# Antibody substitutions against a carboxypeptidase-like regulatory domain

The target is a carboxypeptidase-like regulatory domain-containing protein from Streptomycetaceae.

Target sequence, whose residues carry no prefix: MHVNPPKHWGKYAGTVLGADDAGGTAPLAGATVRLDAKTSSHTLTTAEDGTFALWLDARDAPLTVTVTKDGYQPATAKVKIEKGETTIGDFTLKKAP

Starting antibody Fv, numbered sequentially along its heavy (H:) and light (L:) chains: VH: EVQLQESGPGLVKPSQSLSLTCTVTGYSITSGYRWNWLRQLPGNKLEWMGYIFGFDVTVYNPSLKRRISITRDTSKNQFFLQLNSVTTEDTATYYCARTLPVGKGYMGYWGQGTSVTVSS VL: DIQMTQTTSSLSASLGDRVTISCRASQDISGRLNWYQQKPDGTVKLLIYYTSNLQSGVPSRFSGSGSGTDYSLTISNLDQDDIATYFCQQDSKGLYTFGGGTKLEIK

Here is the predicted structure of the unmutated complex.
């Protein structure tokens, strides 16, 4: 079953991975994905498979996205959202020194 | 071992909808991998159509966006392609495929492909 | 939309030869380039991911290289099993596109 969001909204979704010192990567559950838009802020937590998703008003873009997890270096990105589109934001966090 | 198998009608009339099923064994489709549909058009033209992954997020090839729908049934471990308003230009071999690592876009597991002809 | 171009649509070579198949992206894809083999029966297999990494079970006579917009697949010591069509594919930015394919025949 599917629900149509408001016409001005787009989806931001992706996967957060953690890199280990041996060069491998794995899904990073429980990472914080903070989305700072023009007039709003959103905080998400990644699922067990490292994924996240949020519908938001595309007119409130661009977003500044900050991904954090204890023990890892943060990552940031600036992202444009288009109405009616899904924008993919994939992150790989390096372990903190 | 992960296996994917396409099934569905081999013949569809113009203006109707094409519906295909990918049956997955050996792994849960609720995992964070991206579950893809692709097709091969005449002239060896391989085209990625779209994928579905966590939270039922779908991403579609822009050329197909107004006609395509990808869904899944986690209880049957299946995901589905629906392509609306087909024409003879949609005649192709259709494949389902899974990406290898979570969060990456290279496809390590492919179905065998199923031929679909769009004709009156 | 990132377009992938394989200018050579077919080539013919002899057993034991070395061939190189080229692939060009319409913009920088930062090494996000993968290679697939499609056998005449239609089955598809991943050969190389992220420019140069060999997938498990793929013979070492396959290799990949490139950067930016220009990439290539090299097949050394051609074997009868290499009769296939080879496709490049980019996976940067969450949308995927394939090159037009290069059909390899062995005479």
């Amino acid at each position: 079953m599917h629900v149509n969001p408001p016409k001005h909204w787009g989806k931001y979704a992706g996967t957060v991975l953690g890199a280990d010192d041996a060069g491998g990567t794995a899904p990073l559950a429980g990472a914080t994905v903070r989305l700072d838009a023009k007039t709003s802020s959103h905080t998400l937590t990644t699922a067990e498979d490292g994924t996240f998703a949020l519908w938001l008003d595309a007119r409130d873009a661009p977003l500044t996205v900050t991904v954090t997890k204890d023990g890892y270096q943060p990552a940031t990105a600036k992202v444009k959202i288009e109405k009616g589109e899904t924008t993919i934001g994939d992150f790989t966090l390096k372990k903190a020194p | 071992e992960v296996q994917l198998q396409e099934s569905g009608p081999g013949l569809v009339k113009p203006s109707q909808s094409l519906s295909l099923t990918c049956t997955v064994t050996g792994y849960s489709i609720t995992s964070g991998y991206r579950w893809n549909w692709l097709r091969q058009l005449p002239g060896n033209k391989l085209e990625w159509m779209g994928y579905i992954f966590g939270f039922d997020v779908t991403v579609y090839n822009p050329s197909l966006k107004r006609r395509i729908s990808i869904t899944r049934d986690t209880s049957k471990n299946q995901f589905f392609l629906q392509l609306n308003s087909v024409t003879t230009e949609d005649t192709a071999t259709y494949y389902c495929a899974r990406t290898l690592p979570v969060g990456k876009g290279y496809m390590g597991y492919w179905g065998q492909g199923t031929s679909v002809t769009v004709s009156s | 939309d990132i377009q992938m171009t394989q200018t050579t649509s077919s080539l013919s070579a002899s057993l034991g030869d070395r061939v190189t198949i080229s692939c060009r992206a319409s913009q920088d894809i930062s090494g996000r380039l993968n290679w697939y083999q499609q056998k005449p029966d239609g089955t598809v297999k991943l050969l190389i991911y992220y420019t140069s990494n060999l997938q498990s079970g793929v013979p070492s006579r396959f290799s990949g290289s490139g950067s930016g917009t220009d990439y290539s697949l090299t097949i050394s010591n051609l074997d009868q099993d290499d009769i296939a069509t080879y496709f490049c594919q980019q996976d940067s930015k969450g949308l995927y596109t394939f090159g037009g394919g290069t059909k390899l025949e062995i005479k």

All structures and binding changes described here are computational predictions, not observations.

## Round 1

The first variant is H:Y51N + H:F53Y + H:G54S + H:K104R. In CDR-H2, H:Phe53 packs against Gly14, Thr51 and Ile88, while H:Tyr51 grazes Ile88 and H:Gly54 grazes Asp49 and Thr51. H:Lys104, in CDR-H3, brushes Leu17 and Thr92.

All told, the variant is predicted to bind far more weakly, and the starting design remains the current lead. No reliable bound arrangement emerges. Added bulk at H:53 and H:54 may crowd the target surface, but no single substitution can be blamed.

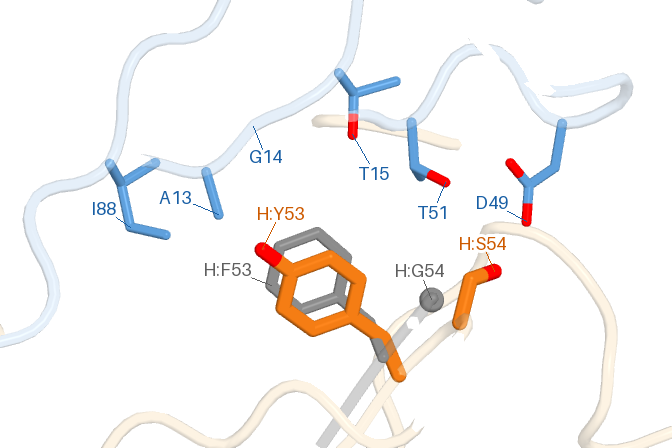
H:F53Y + H:G54S overlaid on the earlier pose near Gly14, Asp49, Thr51 and Ile88, with old side chains gray, new ones orange and target residues blue. Dashes in these pictures mark polar contacts in a single prediction; the description keeps to bonds found in a majority of the models.

## Round 2

H:F55E replaces a CDR-H2 aromatic ring that rests on Ala47, Thr51, Phe52 and Ala53.

For binding to the target, H:F55E is predicted to be beneficial, and it enters the current lead. The glutamate makes no lasting target contact, so contacts do not explain the gain. The position may simply suit a polar side chain facing solvent.

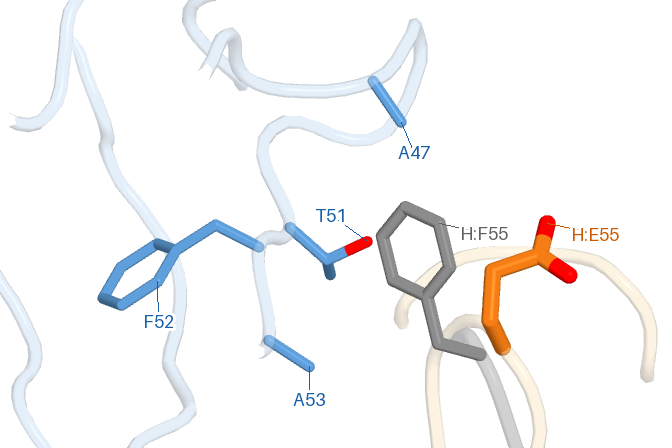
H:F55E beside Ala47, Thr51, Phe52 and Ala53.

## Round 3

H:M107L exchanges hydrophobic side chains at a CDR-H3 position with no persistent target contact.

The modelled complex is likely about as tight as with the current lead, and the substitution is not kept. Leucine also stays clear of the target, as fits a conservative change outside the interface.

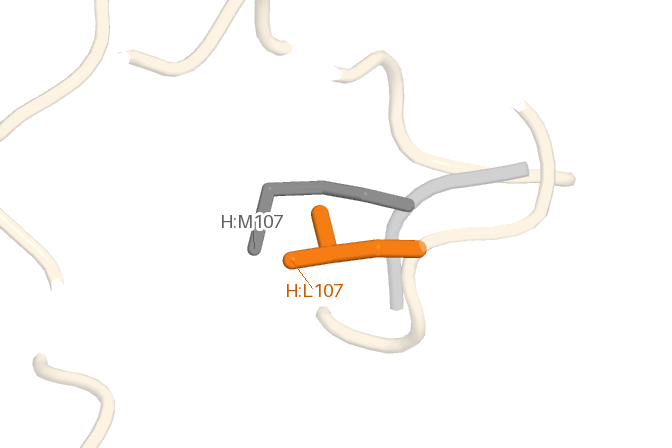
H:M107L, with no target residue near enough to draw.

## Round 4

This round combines H:T30H + H:S31T + H:F53Y + H:V57T. H:Thr30 and H:Ser31, in CDR-H1, lightly touch Asp49. H:Phe53 lies against Gly14, Thr51 and Ile88, and H:Val57, in CDR-H2, against Ala13.

The model suggests that the combination leaves affinity far lower than before, so it is dropped. H:His30 loses touch with Asp49, while H:Thr31 still grazes it. H:Tyr53 keeps the ring's packing and hydrogen bonds to the Gly14 backbone, and H:Thr57 packs against and hydrogen bonds to Lys11. These contacts do not account for the loss, and show that extra hydrogen bonds need not improve a design.

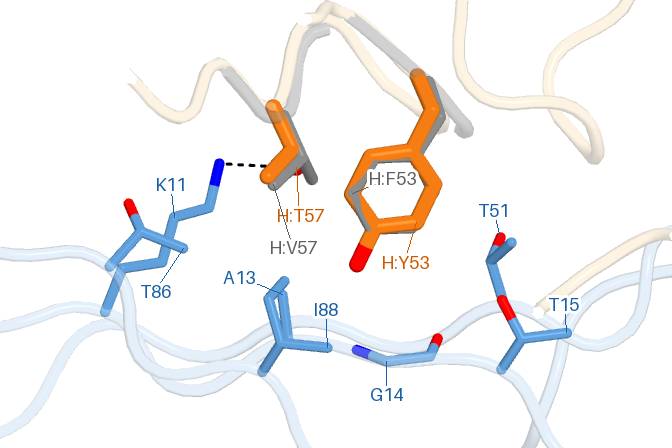
H:F53Y + H:V57T near Lys11, Ala13, Gly14, Thr51 and Ile88.

## Round 5

H:V57T is now made alone, replacing one methyl group of the valine that packs against Ala13 with a hydroxyl.

All told, this variant is predicted to bind more strongly, and it becomes the current lead. H:Thr57 packs against Lys11 and forms a hydrogen bond with it. Threonine probably fits because it retains valine's compact shape while offering the lysine a polar partner. The loss in round 4 therefore points to the other substitutions, singly or in combination.

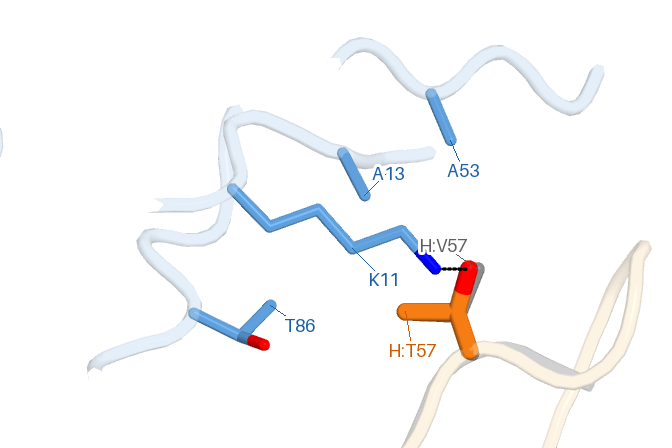
H:V57T beside Lys11, Ala13, Ala53 and Thr86.

## Round 6

H:K104P places proline in CDR-H3, where the lysine only brushes Leu17.

For predicted binding, H:K104P is strongly detrimental, and the current lead stands. The proline has no stable target contact. H:Val102 shifts from Pro27 to Leu17 and Asp90, and the backbone hydrogen bond from H:Thr58 to Thr86 disappears. Proline's restricted backbone may reshape the loop and disturb how the whole antibody sits.

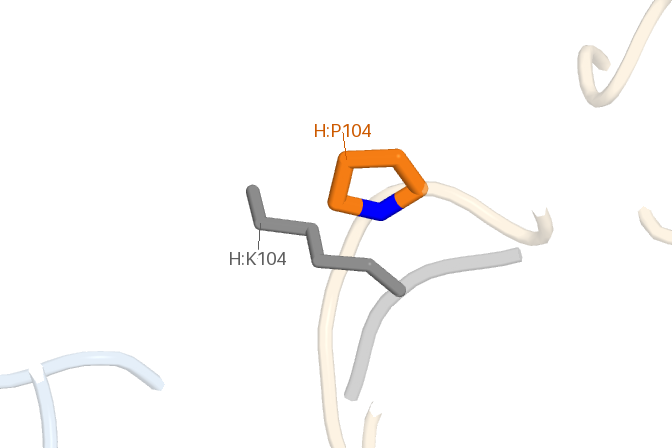
H:K104P with the old binder overlaid on the new pose and no target residue near enough to draw.

## Round 7

L:G31N adds an amide side chain at a CDR-L1 position that does not steadily engage the target.

The computed complex is likely no different in strength from that of the current lead, which is retained. The asparagine finds no partner either, presumably because it lies too far from the target.

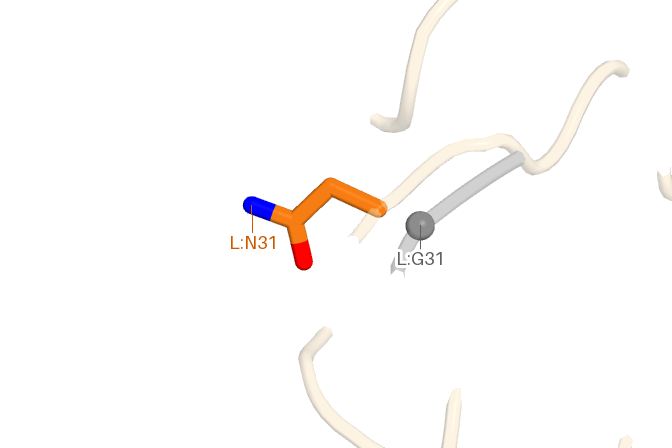
L:G31N, with no target residue within drawing range.

## Round 8

The next variant is H:T57W + H:T58R + H:K104G + L:G94I. H:Thr57 packs against and hydrogen bonds to Lys11, and the H:Thr58 backbone bonds to Thr86. H:Lys104 grazes Leu17, and L:Gly94, in CDR-L3, grazes Ile88.

The model suggests that these substitutions leave affinity much lower than before, and none is kept. The complex cannot be placed with confidence. Tryptophan may be too large for the space beside Lys11, although the other changes could also contribute.

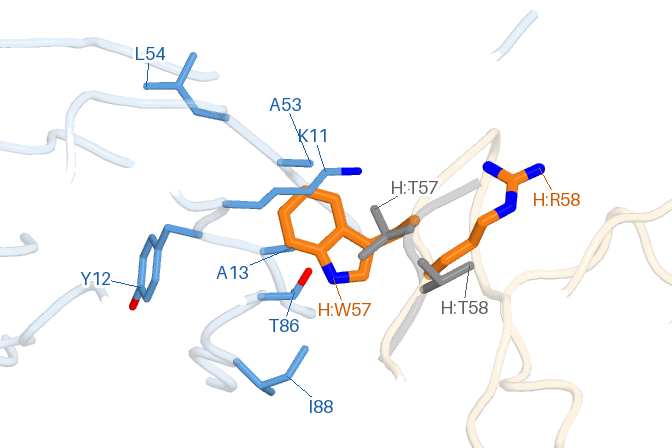
H:T57W + H:T58R overlaid on the earlier pose near Lys11, Ala13, Thr86 and Ile88.

## Round 9

This round tests H:G54A + H:V102Y + H:G103E + H:Y106A. H:Gly54 lightly touches Asp49 and Thr51. In CDR-H3, H:Val102 rests on Pro27, H:Gly103 skims Thr15 and Asp90, and H:Tyr106 has no regular target contact.

All told, the variant is expected to bind far more weakly and is discarded. It yields no dependable binding geometry. Repulsion between H:Glu103 and Asp90 is plausible, as is crowding at H:54 or H:102, but these effects cannot be separated.

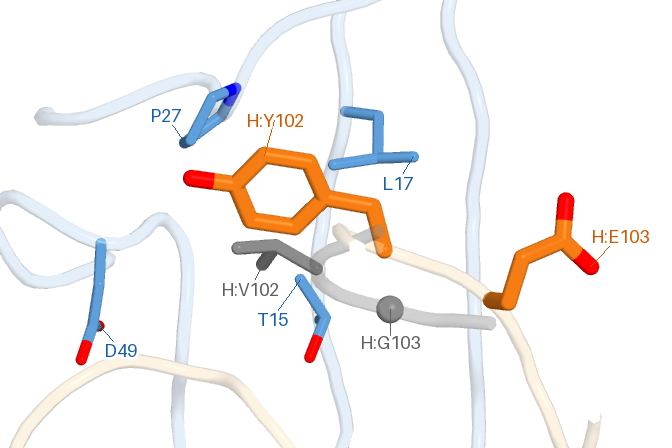
H:V102Y + H:G103E near Thr15, Leu17, Pro27 and Asp49.

## Round 10

The substitutions are H:T30E + H:Y51F + H:V102I + H:G103L. H:Val102 packs against Pro27. The others make only glancing contact: H:Thr30 with Asp49, H:Tyr51 with Ile88, and H:Gly103 with Thr15 and Asp90.

For binding to the target, the set is predicted to be roughly neutral, and it is not adopted. H:Glu30 still grazes Asp49, and H:Phe51 no longer holds a contact. H:Ile102 reaches Leu17 as well as Pro27, and H:Leu103 packs against Thr15, Leu17 and Asp90. The added packing either contributes little or is offset by the other changes.

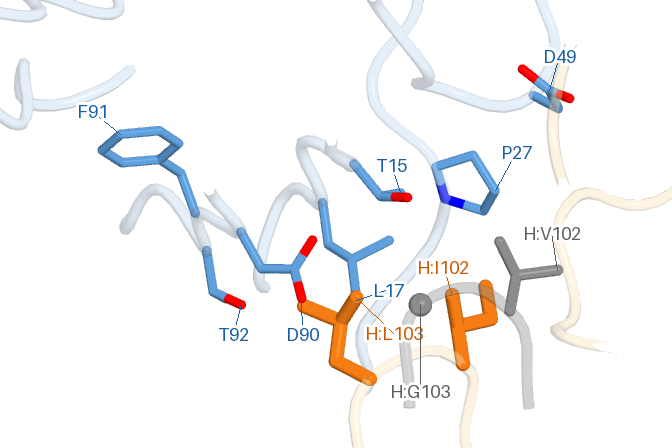
H:V102I + H:G103L beside Thr15, Leu17, Pro27 and Asp90.

## Round 11

H:G103V alone adds a branched side chain where glycine skims Thr15 and Asp90.

The modelled complex is likely about as tight as before, leaving the current lead unchanged. H:Val103 packs against Thr15, Leu17 and Asp90, and H:Thr57 gains contact with Ala13. As with leucine, the cost of covering a charged aspartate with a nonpolar group may cancel the benefit of packing.

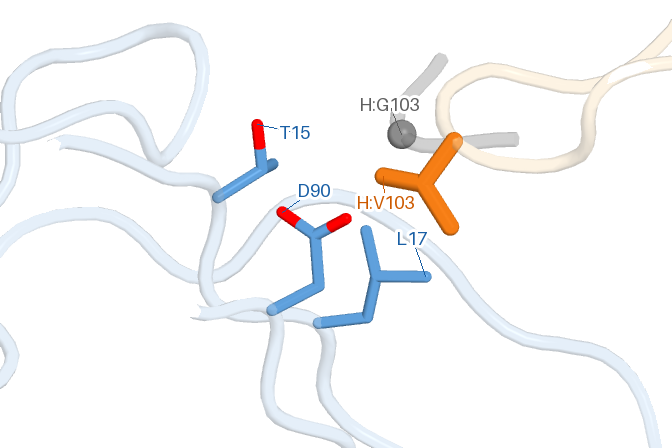
H:G103V beside Thr15, Leu17 and Asp90.

## Round 12

This variant carries H:S31R + H:L100P + H:V102A + H:Y106V. H:Ser31 brushes Asp49 and H:Val102 rests on Pro27, while H:Leu100 and H:Tyr106, both in CDR-H3, lack steady target contacts.

The model suggests that the set leaves affinity higher than before, and all four substitutions join the current lead. H:Arg31 only grazes Asp49, and H:Pro100 and H:Val106 remain off the target. H:Ala102 packs against Leu17 and Asp90, and the H:Gly103 backbone gains a hydrogen bond to Asp90. H:Thr57 picks up Ala13, while H:Val59 loses Thr86. CDR-H3 may settle more closely against the target strands, though no individual substitution can be credited.

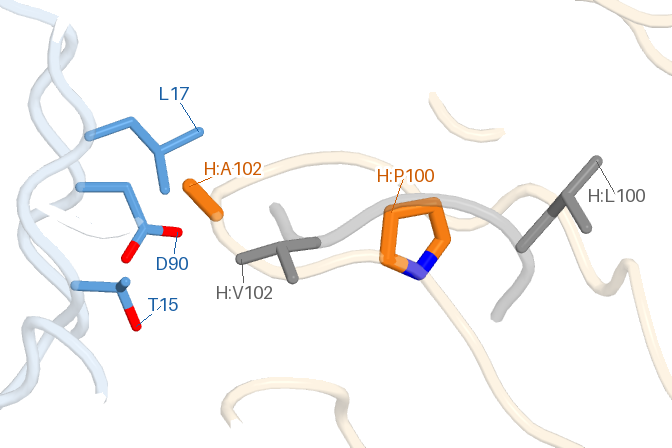
H:V102A + H:L100P near Thr15, Leu17 and Asp90, with the old binder overlaid on the new pose.

## Round 13

The next combination is H:G32E + H:T57I + H:V59H + H:P101M. H:Thr57 bonds to Lys11 and packs against it and Ala13, and H:Val59, in CDR-H2, lies against Ile88. H:Gly32 in CDR-H1 grazes Asp49, and H:Pro101 in CDR-H3 grazes Thr15 and Leu17.

All told, the variant is predicted to bind much more weakly and is set aside. No trustworthy pose is obtained. Isoleucine lacks the hydroxyl that serves Lys11, histidine may suit Ile88 poorly, and glutamate brings like charge near Asp49. Any of these could matter, as could losing the proline.

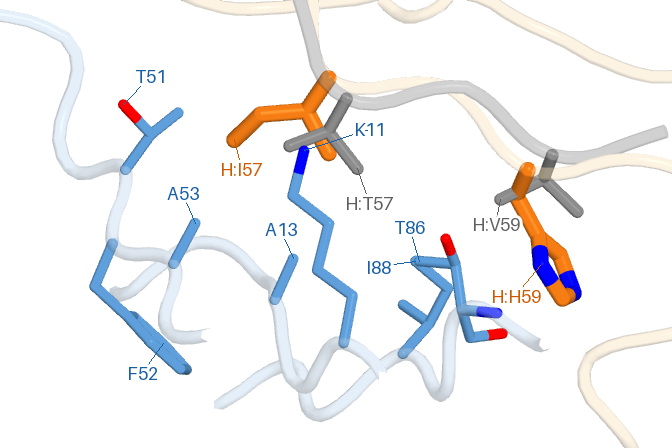
H:T57I + H:V59H near Lys11, Ala13, Thr86 and Ile88.

## Round 14

L:S92L enlarges a CDR-L3 residue that has no sustained target contact.

For predicted binding, L:S92L is essentially neutral, and it is not carried forward. The leucine does not engage the target either, so its hydrophobic surface probably has nothing there to bury against.

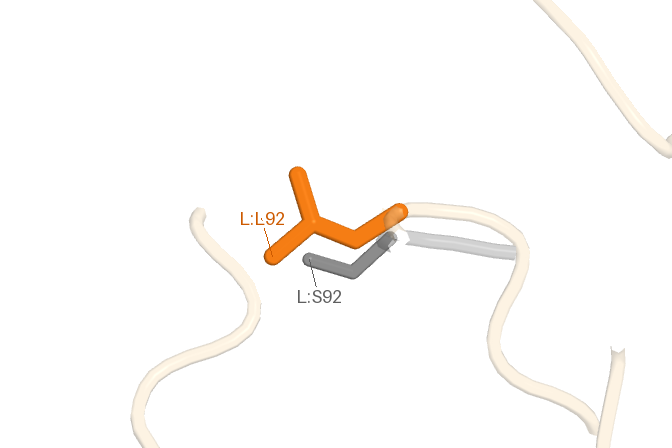
L:S92L, with no target residue close enough to show.

## Round 15

H:T57Y substitutes an aromatic alcohol for the threonine that bonds to Lys11 and packs against Lys11 and Ala13.

The modelled complex is likely far looser than with the current lead, which stands. The variant has no well-defined bound position. Since tyrosine also carries a hydroxyl, size and shape are the likely problem, consistent with the tryptophan variant in round 8.

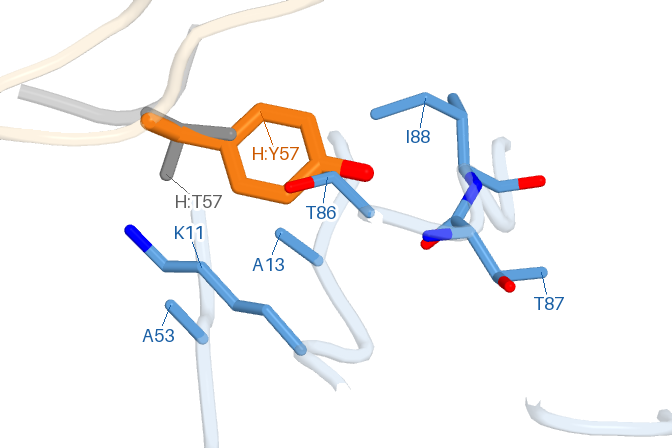
H:T57Y overlaid on the earlier pose near Lys11, Ala13, Thr86 and Ile88.

## What the target wants from a binder

The best design is that of round 12, carrying H:S31R + H:F55E + H:V57T + H:L100P + H:V102A + H:Y106V. It is predicted to bind far more strongly than the starting antibody, with a confidently modelled interface.

Final sequence: VH: EVQLQESGPGLVKPSQSLSLTCTVTGYSITRGYRWNWLRQLPGNKLEWMGYIFGEDTTVYNPSLKRRISITRDTSKNQFFLQLNSVTTEDTATYYCARTPPAGKGVMGYWGQGTSVTVSS VL: DIQMTQTTSSLSASLGDRVTISCRASQDISGRLNWYQQKPDGTVKLLIYYTSNLQSGVPSRFSGSGSGTDYSLTISNLDQDDIATYFCQQDSKGLYTFGGGTKLEIK

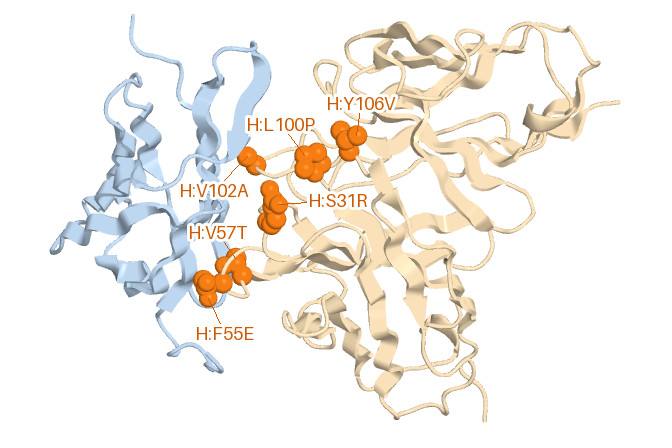
The final complex, with the target pale blue, the binder pale orange and side chains that differ from the start as orange spheres.

The predictions favor a heavy-chain interface across the target's strands. H:Phe53 supplies an aromatic ring against Gly14, Thr51 and Ile88, and H:Val59 adds compact hydrophobic packing on Ile88. Positive residues meet the acids: H:Arg34 forms a salt bridge with Asp90 and hydrogen bonds to Thr15, while framework H:Lys65 pairs with Glu85 and bonds to the Gly84 backbone. Neither was varied, so their importance is inferred from structure.

Single substitutions support a small hydroxyl-bearing side chain at H:57, facing Lys11, and glutamate over phenylalanine at H:55. In CDR-H3, the favored arrangement has H:Ala102 against Leu17 and Asp90, with the H:Gly103 backbone bonded to Asp90, although it arose from several changes together.

The predictions argue against a large aromatic at H:57 and proline at H:104. Tyrosine at H:53, side chains at H:54 and acidic residues at H:32 or H:103 warrant caution, but appear only in combined variants. Extra hydrophobic bulk at H:103 brings no predicted gain, nor do the substitutions tested at H:107, L:31 and L:92.